# Editing a minibinder against a family 2 glycosyltransferase

The target was a glycosyltransferase family 2 protein from Eubacteriales.

Target sequence: MSISLCMIVKNEEENLTRCLNSVKDLVSEIILVDTGSTDRTVSIARDFGASFFSYRWNDSFSDARNYALSKAAGSWILVMDADEELEPEDRSALIALAREEDGASEVFCGKTLCYSGDRADCCNLLVTMNVRLIRNGKGYRYVGRVHEQLSGPEGPPRMTASGIRFYHYGYLSSQIEKKRSTGAISP

Starting binder sequence: EYYFLGYIYYQNSNGIEIIVLSERDDKGKVHVKMIIKKDGKSFEFEFELTEEEFDKFYEELKRRLLQ

Modelled complex:
């Protein structure tokens, strides 16, 4: 059993260390596809020993993600974004999914927990389900240029829900204020 | 035969909860169940969308809930 982390990144110097720390002991390799970083993102990736690849952005998240998948050598592919963090208490459960011997399931979704609002009153919560663990070598790939979705070799994949939790940090008001235009976002 | 497309759970400080459950059938239709709860009352909506309509609905709803 081996897990390859696959990630596309651009300008995530403030988030990448937290993300990679949450999974570095679970994965056998870290594959990062950079689509145009100009900050410390690349140097942070190298400090973690990631296999780093430059990718010329062509307005397709699917194409960039598929490029990352194509580099994976592990039996399973873990997909995360750089502004996400695996819940530490769920690490063992993730490993267990990748070890199941009678596994008819080849694609697992996890919960993505998005908190919004000021940190002092962090009272808005959005939870979504996202593809997280994909069996490598079975022909799974992403389709769609804007809202990428996983597709199998024979059509829509069978996806198995899991309770594995990932925190998403891109929606906290303090981080939103750093990236917003004048007056575009209010708490 | 169905497969899971998306799930939203949302709650805010004003006591609003929104739940969206969706599954695609093998004919390409997306079956959506949307539940809105406020002040102990619950409103439930069921409808069908094409995949393209669902993609717009899902992304727009996420964007609006995160504002």
């Amino acid at each position: 059993m081996s897990i390859s982390l696959c990630m596309i990144v651009k300008n995530e110097e403030e988030n990448l260390t937290r993300c990679l720390n949450s999974v570095k002991d679970l994965v056998s390799e870290i594959i990062l596809v950079d689509t145009g970083s100009t900050d410390r993102t690349v140097s942070i990736a190298r400090d973690f020993g990631a296999s780093f690849f430059s990718y010329r952005w062509n307005d397709s998240f699917s194409d960039a993600r598929n490029y990352a998948l194509s580099k994976a050598a592990g039996s399973w592919i873990l997909v995360m974004d750089a502004d996400e963090e695996l819940e530490p208490e769920d690490r063992s459960a993730l490993i267990a999914l990748a070890r199941e011997e009678d596994g008819a399931s080849e694609v697992f979704c996890g919960k993505t927990l998005c908190y919004s609002g000021d940190r002092a009153d962090c009272c808005n919560l959005l939870v979504t389900m996202n593809v997280r663990l994909i069996r490598n070598g079975k022909g799974y790939r992403y389709v769609g240029r804007v809202h990428e979705q996983l597709s199998g070799p024979e059509g829509p994949p069978r996806m198995t829900a899991s309770g594995i939790r990932f925190y998403h940090y891109g929606y906290l008001s303090s981080q939103i204020e750093k990236k917003r235009s004048t007056g575009a976002i209010s708490p | 035969e169905y497969y899971f497309l998306g799930y939203i759970y949302y709650q805010n400080s004003n006591g609003i909860e929104i739940i969206v459950l969706s599954e695609r059938d093998d004919k390409g239709k997306v079956h959506v169940k949307m539940i809105i709860k406020k002040d102990g009352k619950s409103f439930e909506f069921e409808f069908e969308l094409t995949e393209e309509e669902f993609d717009k609905f899902y992304e727009e709803l996420k964007r609006r809930l995160l504002q």

All structures and effects on binding described here were computed, and none was tested by experiment.

Round 1. Swapping Tyr7 to Trp, in the binder's first strand, was predicted to be damaging, so the starting design remained the reference, the best design so far. Tyrosine had lain across the target's Val127, Thr128 and Met129. Tryptophan gained a backbone hydrogen bond with Met129 but left Thr128, and the binder's Ser13 lost its packing against target Cys123. The larger ring may have fitted this stretch of target strand less well.

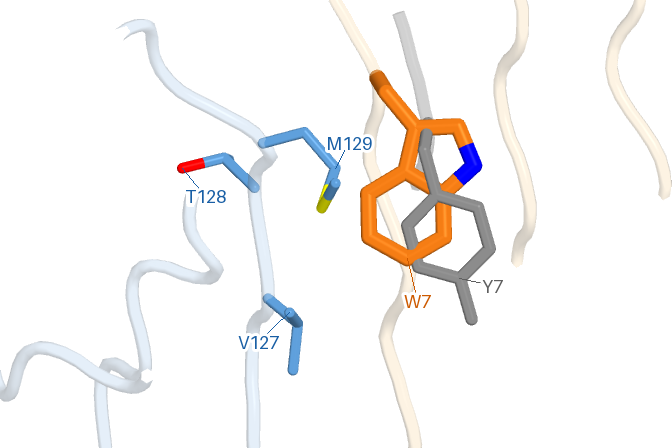
Tyr7 to Trp, with the old side chain in gray, the new one in orange, and target residues Val127, Thr128 and Met129 in blue. Dashes in these pictures mark polar contacts in a single prediction; the text goes by what most predictions agree on, which may be fewer bonds.

Round 2. Leu5 to Tyr and Ile8 to Leu, both in the first strand, came out ahead in the prediction and gave a new reference. Leu5 had made no consistent contact, whereas Tyr5 grazed the target's Met159. Position 8 rested on target Leu126 before and after. Nearby, binder Tyr3 gained packing against target Arg158, and binder Phe4 against target Cys109 and Met159. The start of the strand may have seated more snugly, though neither swap could be credited alone.

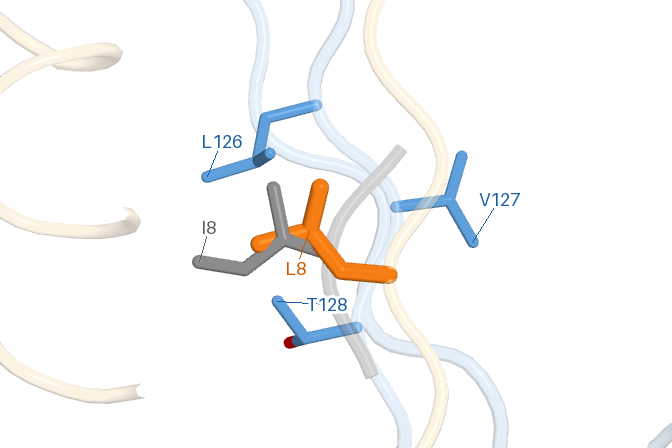
Ile8 to Leu beside the target's Leu126, Val127 and Thr128.

Round 3. Ser13 to Ala and Lys27 to Asn in the binder's loops, with Asp55 to Asn and Leu66 to Gln in its helix, were superior by the score and were all carried forward. Ala13 kept the backbone hydrogen bond to target Asn124 and added packing against Cys123, a suitable partner for a methyl group. Asn55 hydrogen-bonded to target Gln149 as the aspartate had, and position 27 had no lasting contact in either form. Gln66 stayed on target Leu126 but gave up Tyr171. The packing at Ala13 was a plausible contributor, but its effect was not isolated.

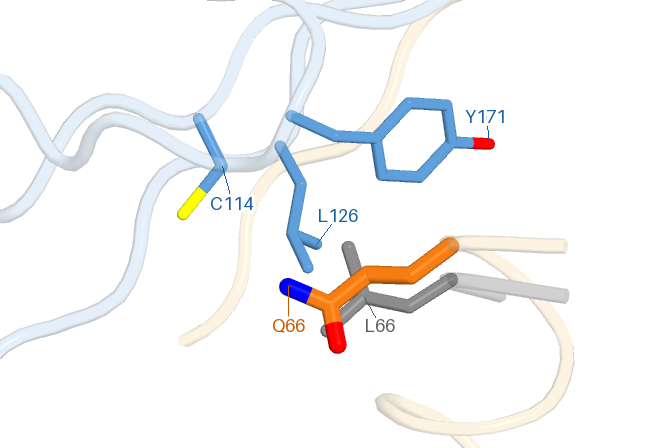
Leu66 to Gln with target residues Cys114, Leu126 and Tyr171.

Round 4. Tyr7 to Leu and Tyr9 to Phe came out behind in the prediction and were dropped. Leu7 lay against the target's Met129 and made a backbone hydrogen bond to it, but no longer reached Val127. Phe9, further along the same binder strand, preserved both the backbone bond and the packing with Val127. The contacts pointed toward reduced coverage at position 7, although removing the hydroxyl at position 9 could also have mattered.

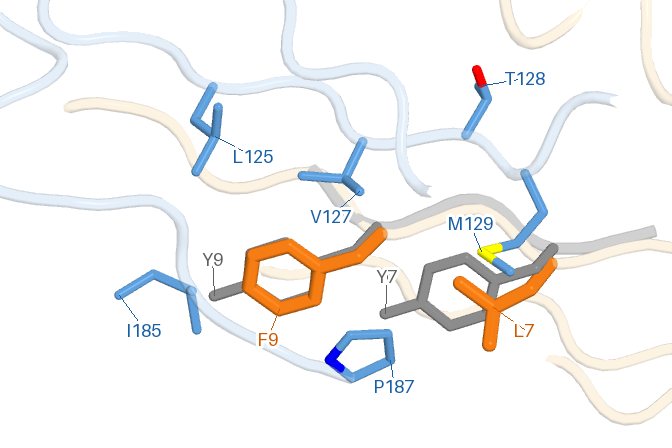
Tyr7 to Leu and Tyr9 to Phe, with target residues including Leu125, Val127, Thr128 and Met129.

Round 5. Phe4 to Tyr together with Tyr9 to Ile was predicted to be severely damaging, and the reference stood. Phe4 had nestled among the target's Cys109, Met129 and Met159, sulfur-containing side chains that suit a nonpolar ring. Tyr4 kept Met159 but traded the others for packing and a hydrogen bond with target Gln149. Ile9 retained its backbone bond to target Val127 without packing on it. Elsewhere, binder Tyr3 lost its hold on target Arg158 and binder Tyr7 came off Val127, while binder Tyr10 picked up target Asn124. The new contacts apparently could not repay losses spread along the strand.

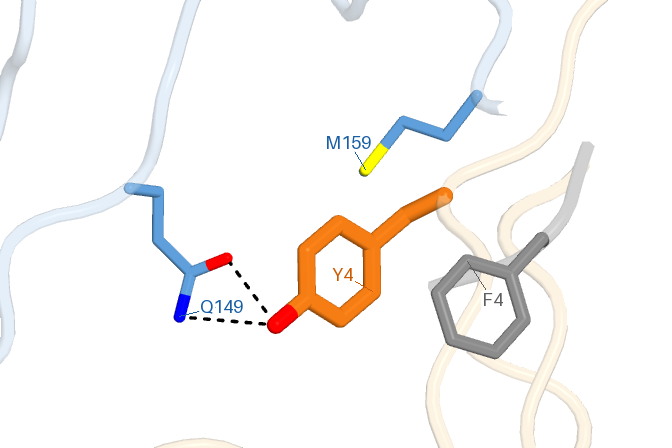
Phe4 to Tyr near target Gln149 and Met159, with the old binder laid onto the new pose.

Round 6. Glu1 to Ala and Tyr3 to Phe, at the binder's N-terminal end, were predicted to be tolerated, but with no clear gain they were not kept. Glu1 had only brushed the target's Arg158, and alanine made no regular contact. Phe3 still leaned on Arg158 without tyrosine's hydrogen bond, suggesting that the ring mattered more here than the hydroxyl.

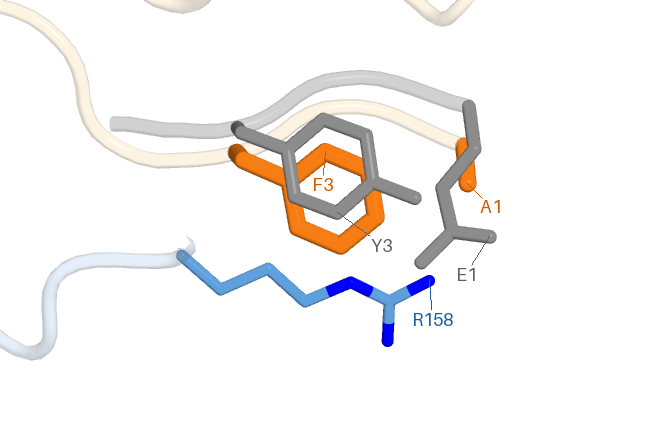
Glu1 to Ala and Tyr3 to Phe beside the target's Arg158.

Round 7. Tyr2 to Leu, early in the first strand, was predicted to be advantageous and became part of the reference. Neither side chain held a contact with the target, although binder Tyr7 gained packing against target Thr128. An indirect effect on how the strand sat was possible, but the contacts at position 2 did not explain the gain.

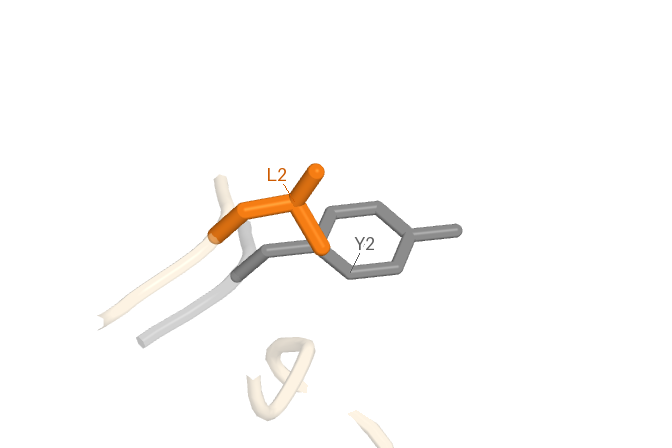
Tyr2 to Leu, with no target residue close enough to be drawn.

Round 8. Gln11 to Arg in the first strand and Lys33 to Thr in the third came out about level in the prediction, leaving the reference unchanged. Arg11 kept the backbone hydrogen bond with target Leu125 and added packing against it, while position 33 remained out of steady contact. Binder Glu59 also gained a hydrogen bond to target His147. Backbone pairing needs no particular side-chain group, which may explain the tolerance, and the added contacts brought no evident net benefit.

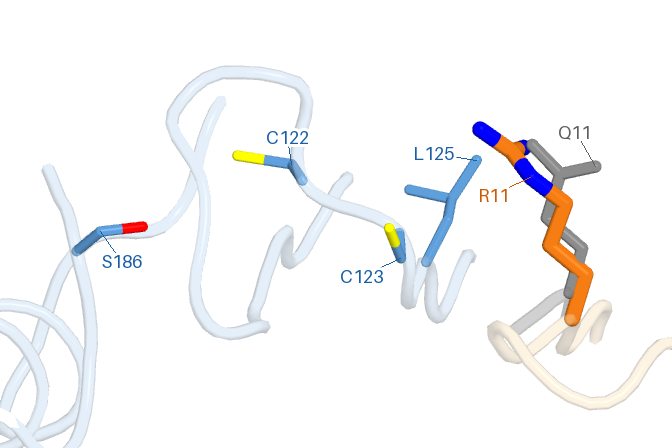
Gln11 to Arg with target residues Cys122, Cys123, Leu125 and Ser186.

Round 9. Tyr10 to Glu was predicted to destabilize the complex greatly and was discarded. Both residues sat against the target's Leu126 from the binder's first strand, but binder Tyr7 lost target Thr128 after the swap. A likely reason for the large penalty was that a charged carboxylate, which is costly to shield from water, had replaced a broad aromatic face next to a leucine. The contact survived, but its chemistry had changed.

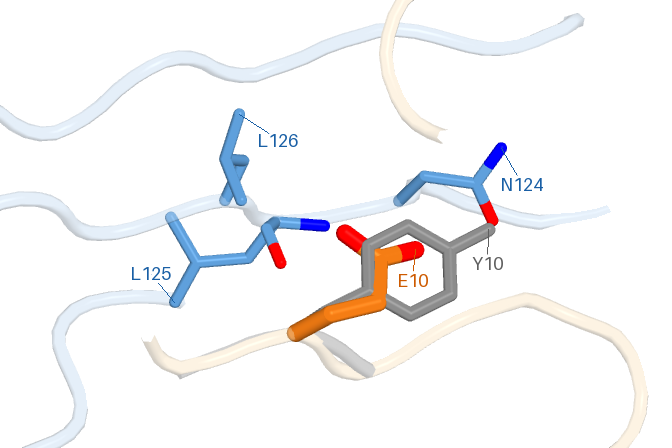
Tyr10 to Glu beside the target's Asn124, Leu125 and Leu126.

Round 10. Glu51 to Pro, in the binder's helix, was roughly equivalent by the score and was not adopted. The glutamate had made only glancing contact with target Pro156, and proline made none that persisted. Little seemed to depend on this contact at the edge of the interface.

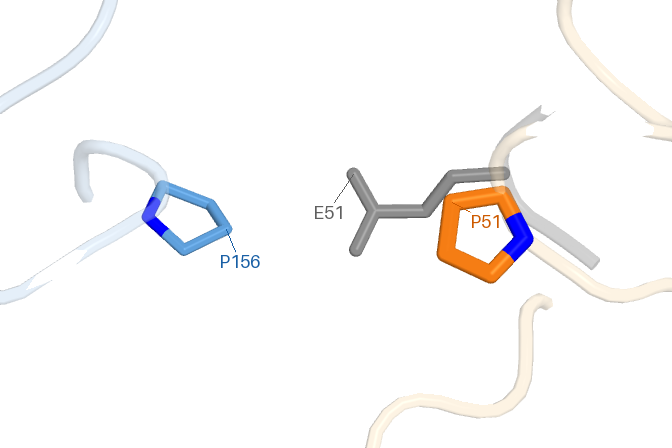
Glu51 to Pro near the target's Pro156.

Round 11. Tyr5 to Met was inferior by the score, so the tyrosine stayed. Tyr5 had lightly touched the target's Gln149 and Met159, while methionine skimmed only Met159. Binder residues Tyr7 and Tyr58 both lost their packing on target Thr128. Despite its faint direct contacts, the ring at position 5 may have helped position the strand and helix, a reading consistent with its arrival in place of leucine in round 2.

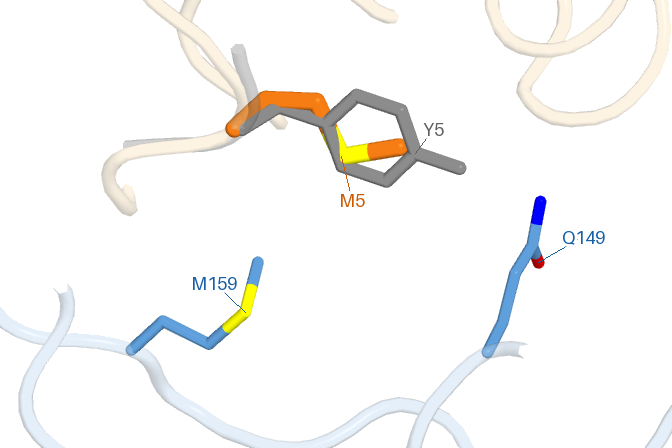
Tyr5 to Met with target residues Gln149 and Met159.

Round 12. Phe4 to Lys and Tyr9 to Arg in the first strand, plus Asn55 to Lys and Gln66 to Asn in the helix, came out far behind in the prediction and were rejected. In the reference, Phe4 had occupied the target patch of Cys109, Met129, Met159 and Ala161, and Tyr9 had paired with and rested on target Val127. Asn55 had bonded to target Gln149, and Gln66 had met target Leu126. The variant could not be placed reliably, so its contacts were unknown. Putting positive charges against nonpolar surfaces was a plausible cause, but no single swap could be blamed.

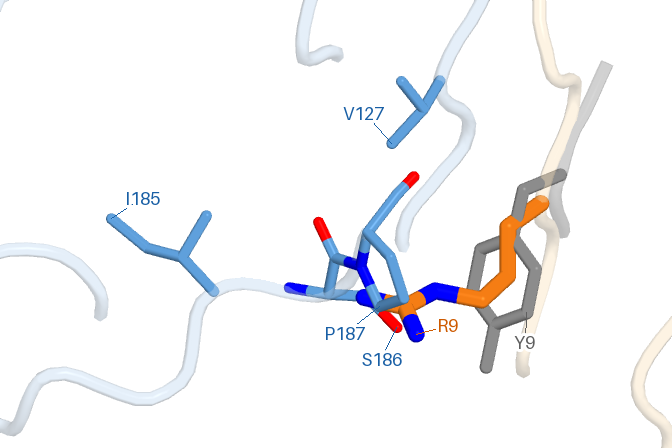
Tyr9 to Arg near target Val127, Ile185, Ser186 and Pro187, with the variant laid onto the earlier design's pose.

Round 13. Leu8 to Tyr in the first strand and Tyr58 to His in the helix were predicted to be highly damaging, and neither was kept. Leu8 had fitted against the target's Leu126 and Thr128, with binder Tyr58 also bearing on Thr128. The variant's modeled position was too uncertain to read new contacts from. Tyrosine may have crowded the space at position 8, or the smaller, more polar histidine may have covered Thr128 poorly.

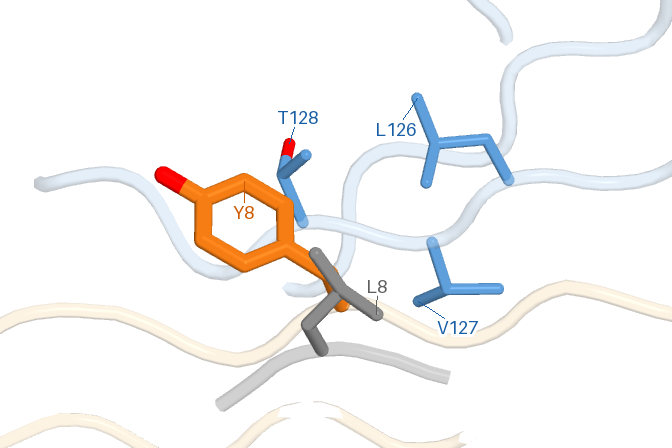
Leu8 to Tyr beside the target's Leu126, Val127 and Thr128.

Round 14. Tyr7 to Leu, this time with Lys62 to Arg in the helix, was predicted to destabilize the complex, and the reference held. Arg62 lay on target Thr128 just as lysine had. Leu7 kept the backbone bond and packing with target Met129 but lost Val127 and Thr128. This echoed round 4 and strengthened the inference that leucine covered too little of the target strand, though it was never tried alone.

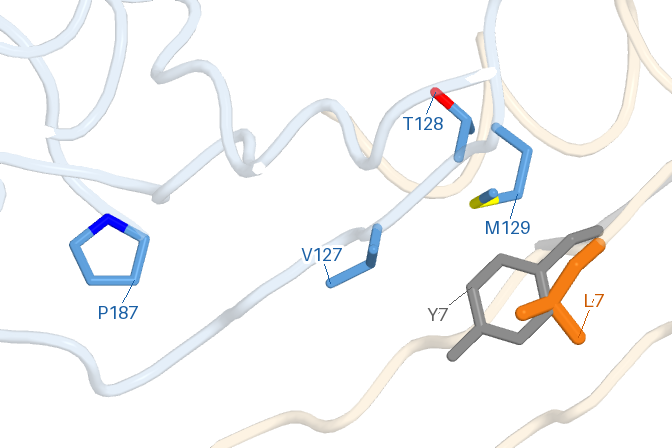
Tyr7 to Leu with target residues Val127, Thr128, Met129 and Pro187.

Round 15. Gln11 to Leu, Ala13 to Ser, Asn55 to Ser and Gln66 to Ala were together inferior by the score and were set aside. In the strand, Leu11 maintained the backbone bond with target Leu125. In the loop, Ser13 still bonded to target Asn124 but no longer packed against Cys123. In the helix, Ser55 exchanged the hydrogen bond to target Gln149 for faint contact with it and His147, while Ala66 only grazed target Ser116 and Leu126. Binder Tyr7 also slipped off target Thr128. Several small losses probably added up.

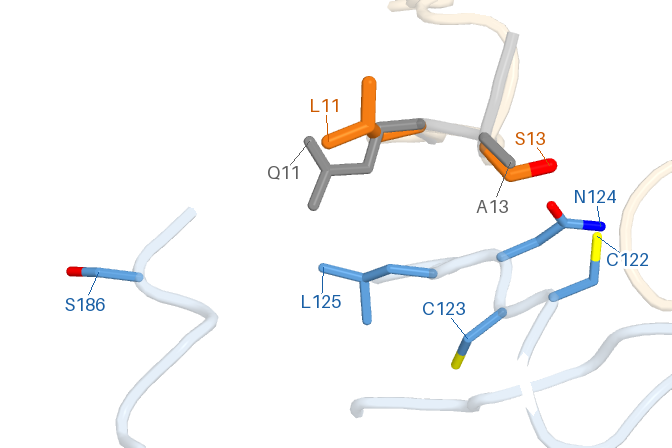
Ala13 to Ser and Gln11 to Leu with target residues Cys122, Cys123, Asn124, Leu125 and Ser186.

The best design overall was the reference set in round 7. It carried Tyr2 to Leu, Leu5 to Tyr, Ile8 to Leu, Ser13 to Ala, Lys27 to Asn, Asp55 to Asn and Leu66 to Gln. It came out far ahead of the start in the prediction, and its interface was modeled with confidence.

Final binder sequence: ELYFYGYLYYQNANGIEIIVLSERDDNGKVHVKMIIKKDGKSFEFEFELTEEEFNKFYEELKRRLQQ

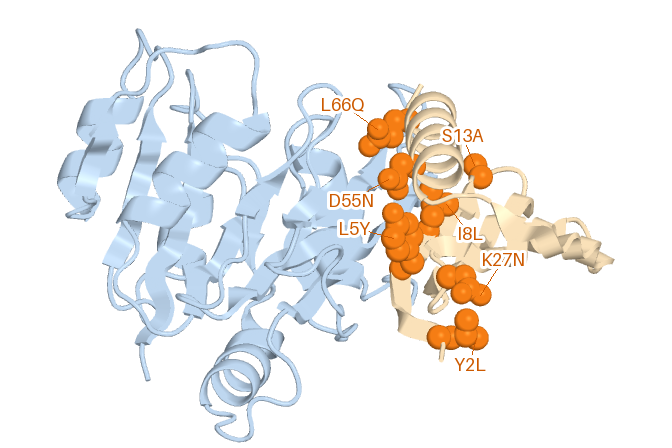
The whole final complex, with the target in pale blue, the binder in pale orange and the side chains that differ from the start as orange spheres.

For this target, the predictions favored a binder strand that paired through its backbone at positions 7, 9 and 11 with the target's Met129, Val127 and Leu125, and covered the surrounding surface with aromatic and nonpolar side chains. The preferred set was Phe4 in the target's Cys109, Met129, Met159 and Ala161 patch, Tyr7 across target Val127 to Met129, Leu8 on target Leu126 and Thr128, Tyr9 on Val127, and Tyr10 on Leu126. Either tyrosine or phenylalanine served at binder position 3 against target Arg158. Binder Glu1 formed a salt bridge with that arginine in the final model, though it had seemed dispensable earlier. The binder's Leu2 and Tyr5 were favored despite little or no direct contact.

Around that strand, the favored designs had a small nonpolar Ala13 against target Cys123, and a helix offering Asn55 as a hydrogen-bond partner for target Gln149, Tyr58 and Lys62 as cover for target Thr128, and Gln66 long enough to reach target Leu126. These preferences, like those at positions 4, 8 and 9, came from combined swaps and were less certain individually. The predictions argued against glutamate at binder position 10, tryptophan at 7 and methionine at 5. They also disfavored combinations that put charge at 4 and 9, paired a hydroxyl at 4 with loss of the ring at 9, enlarged 8 while shrinking 58, placed leucine at 7, or shortened 55 and 66.